Q: The site I'm asking about has a single tryptophan, among helices and a stretch of loop on the FAD assembly factor SdhE from Rhodospirillales.

The target sequence is: MSMAADAELEKRRKQLRFRSWHRGTQEADLIIGTFADQNVGSMDATELDLFERVLEIPDPVLYDWIIGNSAPTENMHNKVLDALLSFKYTPNKR

The starting minibinder, 63 residues long, is: SERARLIRELGRLFREVEPRLAPETFDRVKRKIMERLTLAEAVERVRRAVERGEVEKLKAILR

Here is the predicted structure of the unmutated complex.
């Protein structure tokens, strides 16, 4: 990974963290923003692409999946969505 | 679930806090609370501040 590609990747991470915290409802911000803070730093470019697609899902739908009121159909899964839906909130103890 | 219940309660409380802090301060406080406290601790801390009319004291988390 070149230094220019690393810088571009970090810019995408910052943008996706910002989008995650600015969803429009407190509940969505809290879960999605916290997930992003804990996970985005270790995502490669492919995973960031997948996470961006997750953030494009309308919050009423995505939030219902997150809290377990409904589930995505089989063809809607991707590895980042699955990680978000199984995300157990824990604070950073440091 | 307990997690979902705590998130909904914290969301309700933050909606009460949001108009009482400057927007950028509210964002910083919210984010730091979520970084440092469990959901139960966050609910308890924020609920107390709201009930006592002391939401400005939540800024202490930034230190």
């Amino acid at each position: 990974m070149s230094m220019a590609a690393d810088a571009e990747l970090e810019k995408r991470r910052k943008q996706l963290r910002f989008r995650s915290w600015h969803r429009g409802t407190q509940e969505a911000d809290l879960i999605i923003g916290t997930f992003a803070d804990q996970n985005v730093g270790s995502m490669d470019a492919t995973e960031l692409d997948l996470f961006e697609r997750v953030l494009e899902i309308p919050d009423p739908v995505l939030y219902d999946w997150i809290i377990g009121n409904s589930a995505p159909t089989e063809n809607m899964h991707n590895k980042v969505l699955d990680a978000l839906l199984s995300f157990k909130y824990t604070p950073n103890k440091r | 679930s307990e997690r979902a219940r705590l998130i909904r309660e914290l969301g309700r409380l933050f909606r009460e806090v949001e108009p009482r802090l400057a927007p950028e301060t509210f964002d910083r406080v919210k984010r730091k609370i979520m970084e440092r406290l469990t959901l139960a601790e966050a609910v308890e801390r924020v609920r107390r501040a709201v009930e006592r009319g002391e939401v400005e004291k939540l800024k202490a988390i930034l230190r």

How do they meet?

A: The binder's second helix lies against that tryptophan, target W21, and reaches the target loop around Y89. Its first helix runs past target Q26, E27 and L30. All structures and binding changes here come from computation, with no measurement to confirm them. Each design mutates the baseline, meaning the best binder so far.

Q: What does E35A do, in the second helix?

A: Computed binding goes up, and E35A enters the baseline. Both residues make the same backbone-to-backbone hydrogen bond with target N92, so the contacts don't explain the gain.

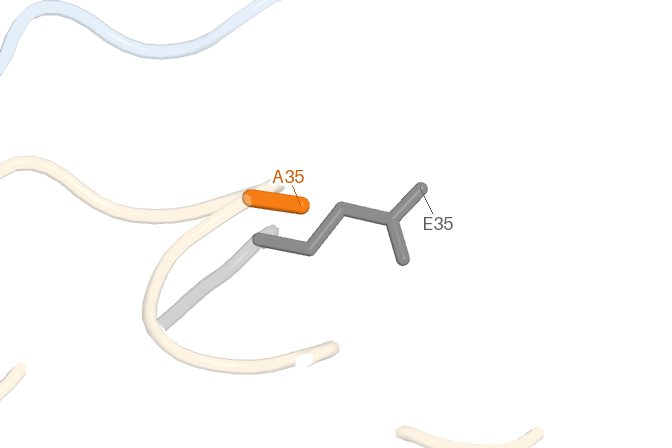
E35A, with no target residue near enough to draw; close-ups show old side chains in gray, new ones in orange and target residues in blue. Throughout, dashed lines are the polar contacts of just the one model drawn; the text goes by what most predictions agree on, which may be fewer bonds.

Q: And A22P, in a binder loop?

A: It scores about level with the baseline and isn't kept. Neither alanine nor proline makes lasting contact with the target.

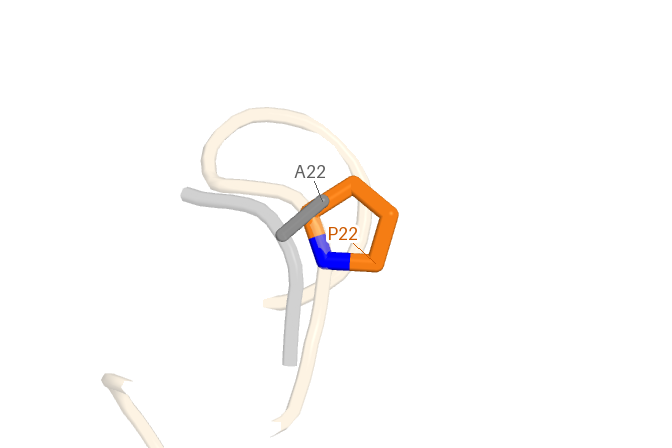
A22P, with no target residue close enough to show.

Q: What about G11A, in the first helix?

A: This design scores above the baseline and replaces it. Glycine only grazes target Q26, E27 and L30, whereas alanine rests against Q26 and E27, though binder F14 loses its contact with Q26. The methyl group probably fills a small gap and may steady the helix.

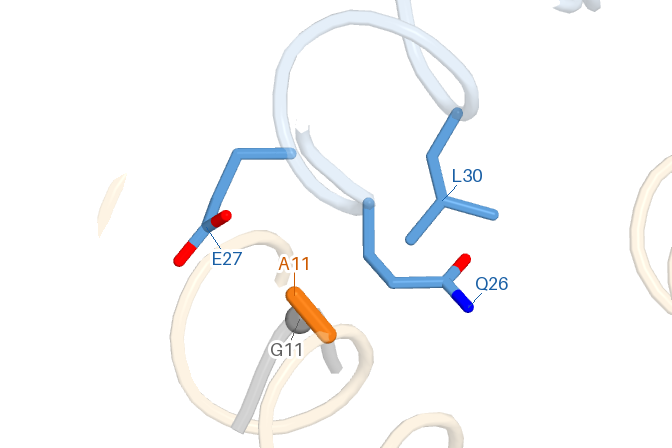
G11A beside target Q26, E27 and L30.

Q: How does A11S+R15K fare?

A: Computed binding goes down. Serine keeps alanine's contacts, but lysine, a helical turn along, loses arginine's salt bridge to target E27. Binder E18 also loses its hydrogen bond to target Q26. Lysine's shorter reach may matter, but the mutations aren't tested separately.

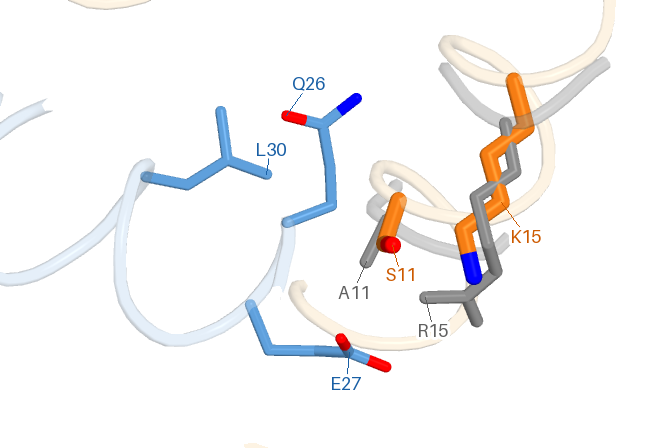
A11S+R15K with target Q26, E27 and L30.

Q: And R3Y+A11R, both in the first helix?

A: It scores far below the baseline. Tyrosine trades hydrogen bonds to the backbone of target I66 and F87 for one to Y89, and adds packing. R11 pairs with target E27, but binder R15 loses that salt bridge, and binder E18 and K30 lose their hydrogen bonds to target Q26. The new contacts apparently cannot repay the disruption.

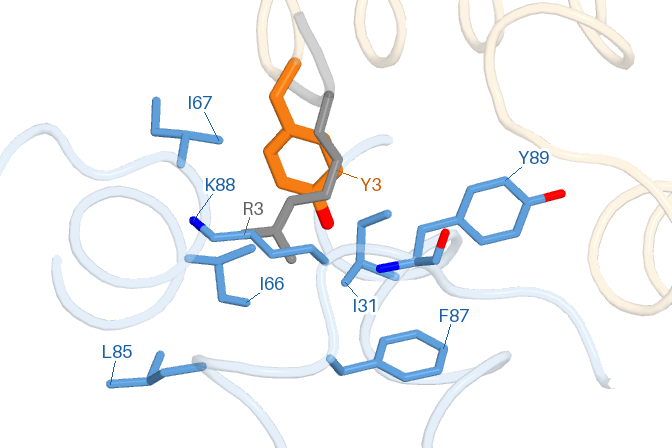
R3Y among target I66, I67, F87, K88 and Y89.

Q: What happens with I7L+A35E?

A: Computed binding drops sharply. In the first helix, isoleucine's contacts with target E27 and I31 give way to leucine's with L30. The restored glutamate lacks the backbone bond to target N92, and binder E18 lets go of target Q26. Either mutation could contribute.

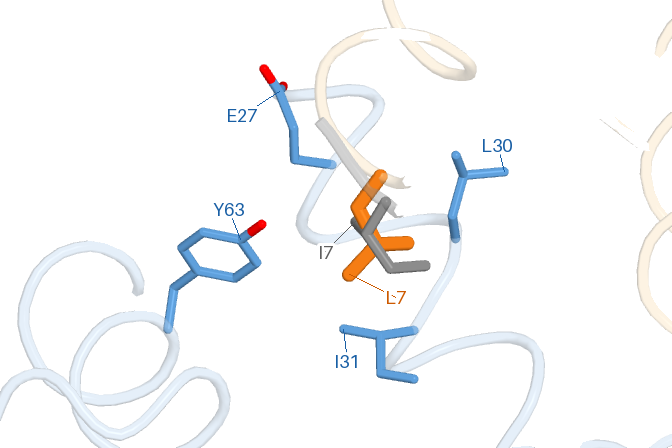
I7L near target E27, L30, I31 and Y63.

Q: And I7L alone?

A: That scores below the baseline, by a smaller margin. Leucine touches target E27, L30, I31 and Y63, yet binder R15 loses its salt bridge, and binder E18 and K30 their bonds to target Q26. Its different branching may shift the helix, so that broader packing costs polar contacts.

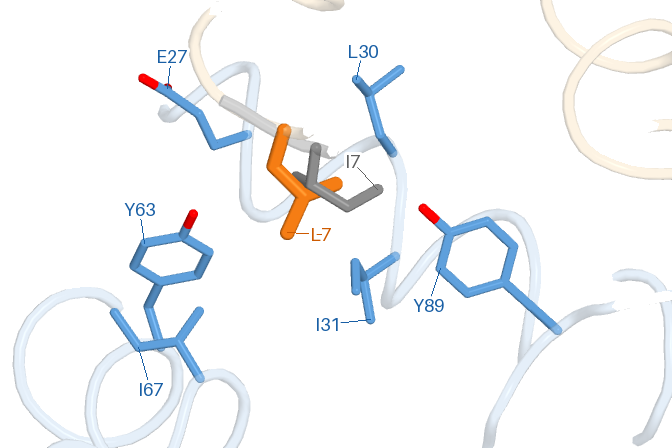
I7L with target E27, L30, I31, Y63, I67 and Y89.

Q: What does R31K do, in the second helix?

A: Computed binding is about unchanged, so the baseline keeps arginine. Lysine still leans on target W21 but lacks the salt bridge to D37, which suggests that this charge pair is dispensable.

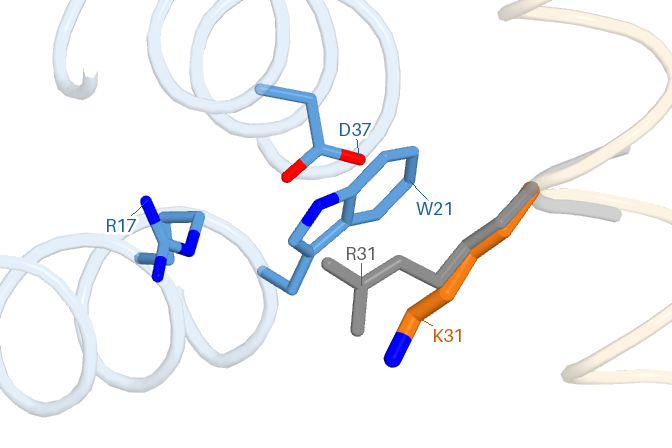
R31K beside target R17, W21 and D37.

Q: How about I7N+E18N?

A: The design falls far below the baseline. It has no reliably predicted position on the target, so its contacts are unknown. Plausibly, asparagine is too polar to replace I7 against target I31 and too short to replace E18 at target Q26.

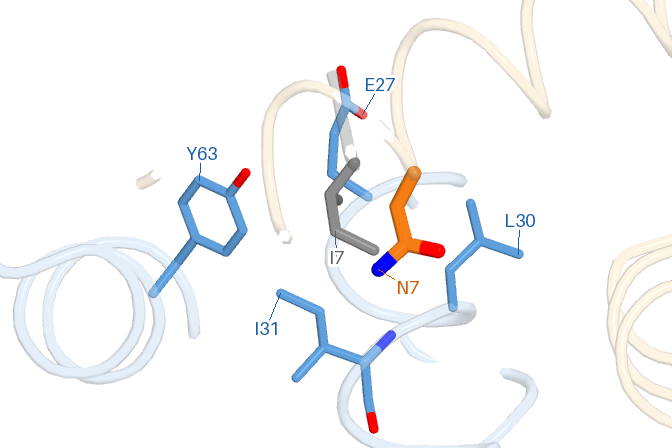
I7N, overlaid on the baseline's pose, with target E27, L30, I31 and Y63.

Q: And R8L, in the first helix?

A: It scores about the same and is set aside. Arginine only brushes target E27 and Y63, while leucine settles against E27, a contact that seems to add little.

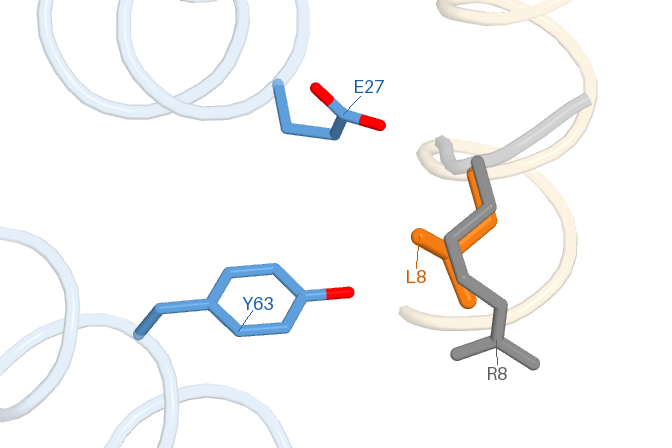
R8L next to target E27 and Y63.

Q: What comes of I7M+L10K?

A: Computed binding goes down steeply, and no dependable arrangement of the complex emerges. In the baseline, I7 meets target E27 and I31, and L10 meets target L30. Burying a lysine charge there could be costly, though methionine may also fit poorly.

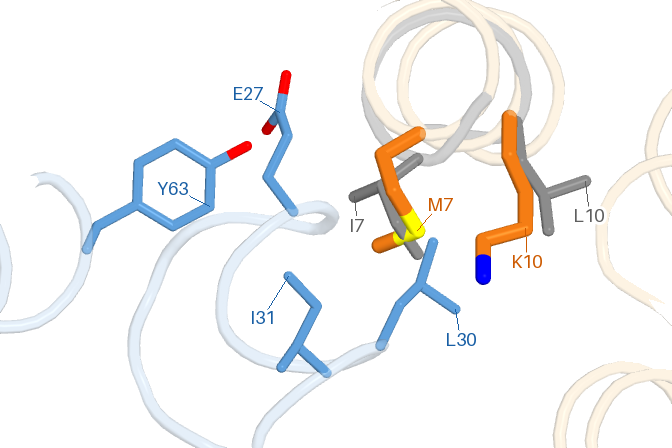
I7M+L10K, overlaid on the baseline's pose, with target E27, L30, I31 and Y63.

Q: And A11K+R36H?

A: It scores far below the baseline. Histidine removes a second-helix positive charge near target R94, which should ease repulsion. However, K11 touches target E27 without alanine's Q26 contact, and binder R15, E18 and K30 lose their polar bonds to those two residues. As with R11, a long side chain may crowd its neighbors.

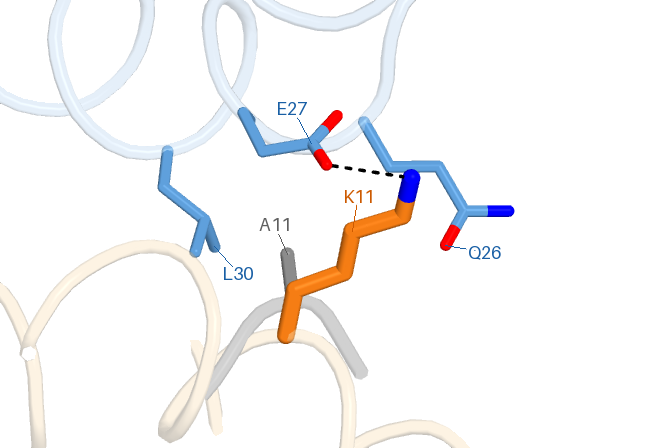
A11K beside target Q26, E27 and L30.

Q: What about R3Q+A22P?

A: Computed binding goes up, and both mutations join the baseline. Arginine hydrogen-bonds to the backbone of target I66 and F87; glutamine bonds to that of F87 and Y89 and lies against K88 and Y89. Binder F14 also regains target Q26. An amide can both donate and accept hydrogen bonds, which suits exposed loop backbone. P22 makes no steady contact and was neutral earlier, so R3Q is the likelier cause, though it isn't tested alone.

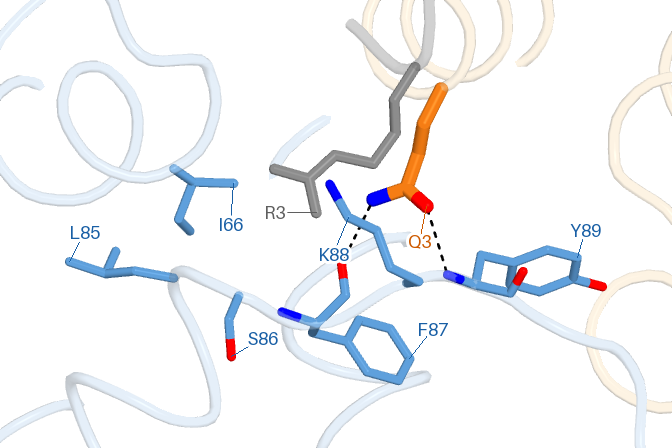
R3Q with target I66, F87, K88 and Y89.

Q: How does K30Q do, in the second helix?

A: It scores below the new baseline. Glutamine preserves the packing against target W21 and L30 and the hydrogen bond to Q26, but cannot form lysine's salt bridge with D29. Binder E18 and F26 also lose target Q26. The positive charge appears to matter here.

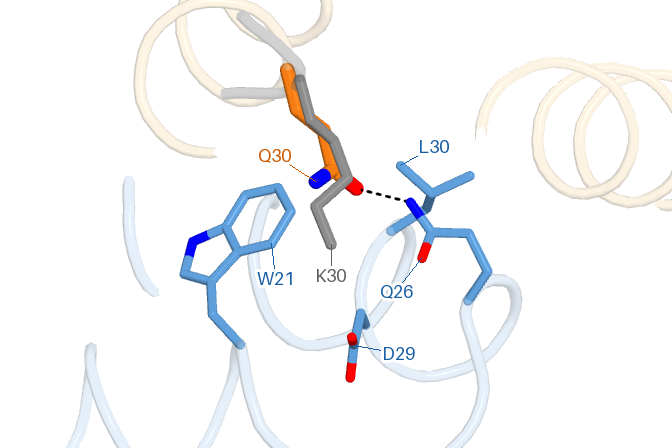
K30Q among target W21, Q26, D29 and L30.

Q: And the charge reversal R36E?

A: Computed binding holds roughly steady, and the baseline stands. Arginine skims target P91, and glutamate skims P91 and K93, so this position looks peripheral.

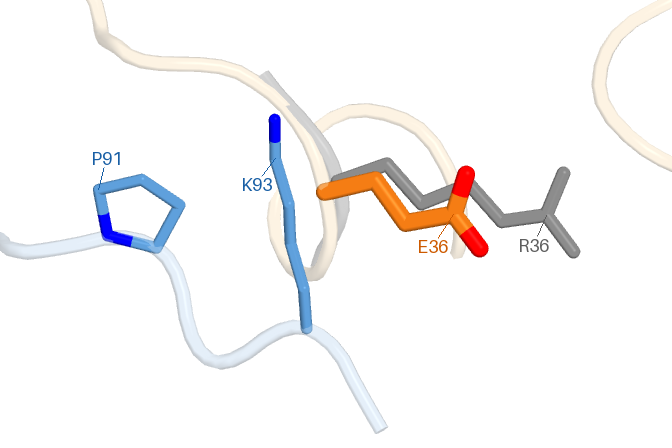
R36E near target P91 and K93.

Q: What does R15W+K30H give?

A: A large fall in computed binding, with no trustworthy placement of the binder. The mutations replace the salt-bridge partners of target E27 and D29 with rings, so lost charge and altered shape are both possible causes.

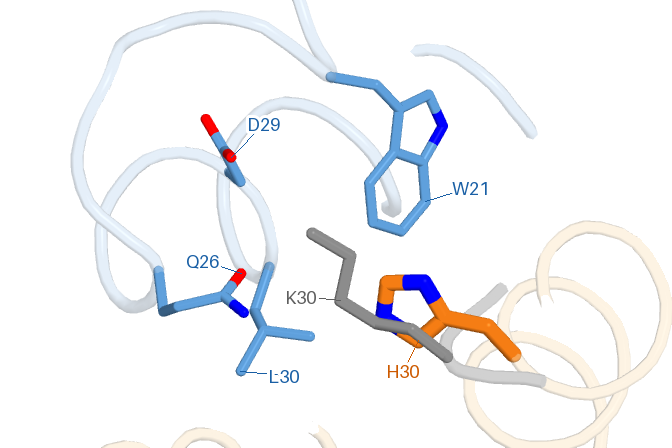
K30H with target W21, Q26, D29 and L30.

Q: And L39V, in the third helix?

A: The design scores below the baseline. Valine still touches target Y89, as leucine does, while binder I7 loses contact with target E27. The shorter side chain may support the tyrosine less well, but the contacts don't settle that.

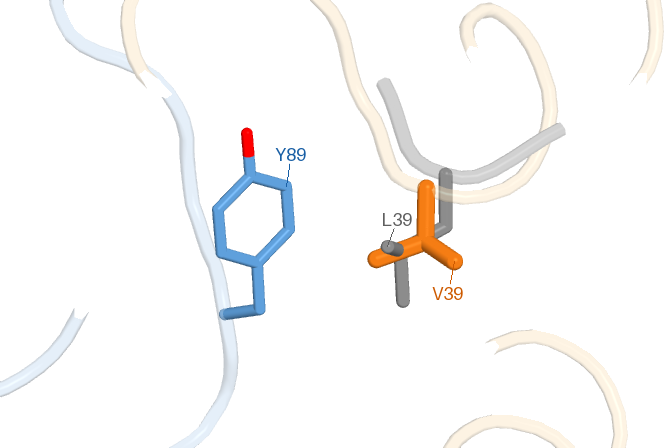
L39V beside target Y89.

Q: How about R15K+I33L?

A: Computed binding goes down. Lysine again loses the salt bridge to target E27 and only grazes Q26, while either residue at binder position 33 scarcely reaches target Y89. Binder A4 and I7 lose their contacts with target I67 and E27, respectively. Suspicion falls on R15K, although it never appears alone.

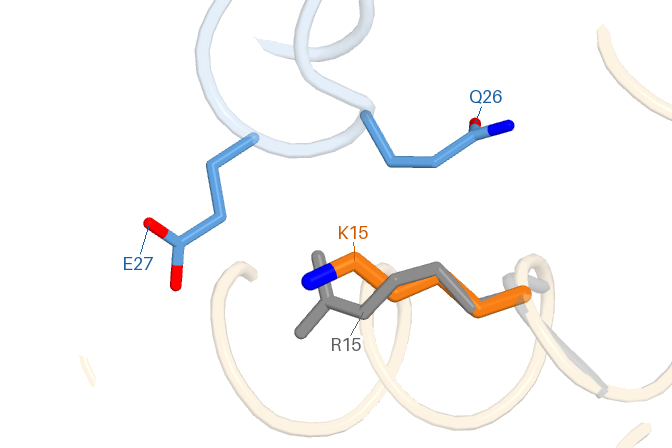
R15K near target Q26 and E27.

Q: Which design is best overall?

A: The one carrying R3Q+G11A+A22P+E35A. It scores far above the start, and its interface is confidently predicted.

Its sequence is: SEQARLIRELARLFREVEPRLPPETFDRVKRKIMARLTLAEAVERVRRAVERGEVEKLKAILR

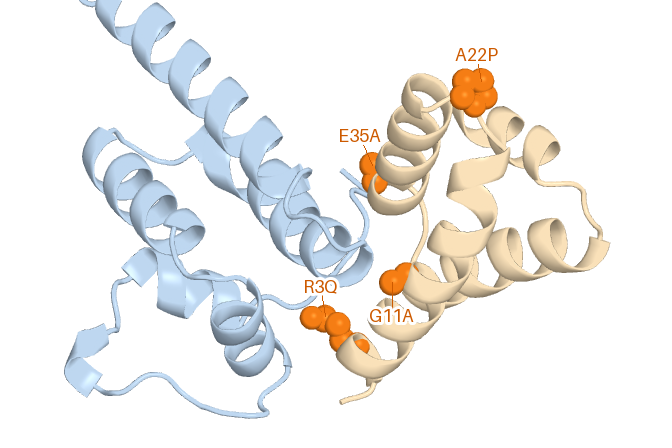
The whole complex, with the target pale blue, the binder pale orange and the side chains of R3Q+G11A+A22P+E35A as orange spheres.

Q: So what does this target want from a binder?

A: The predictions favor a closely fitted hydrophobic center: binder I7 against target I31, L10 and F14 against target L30, M34 against target W21, L30 and Y89, and L39 against target Y89. Shape counts, since even I7L and L39V lower computed binding.

Around that center, they favor positive charges facing the target's acids, with binder R15 at E27 and binder K30 at D29, and hydrogen bonds from binder E18 and K30 to target Q26. Alanine is favored at binder positions 11 and 35, and probably glutamine at 3, where it meets the target's loop backbone. Binder positions 8, 22, 31 and 36 tolerate the single mutations tried.

The predictions argue against long side chains at binder position 11, polar ones at 7 or 10, and replacing R15, though that evidence comes from paired mutations. They also disfavor gaining contacts at the expense of the polar network around target Q26, E27 and D29.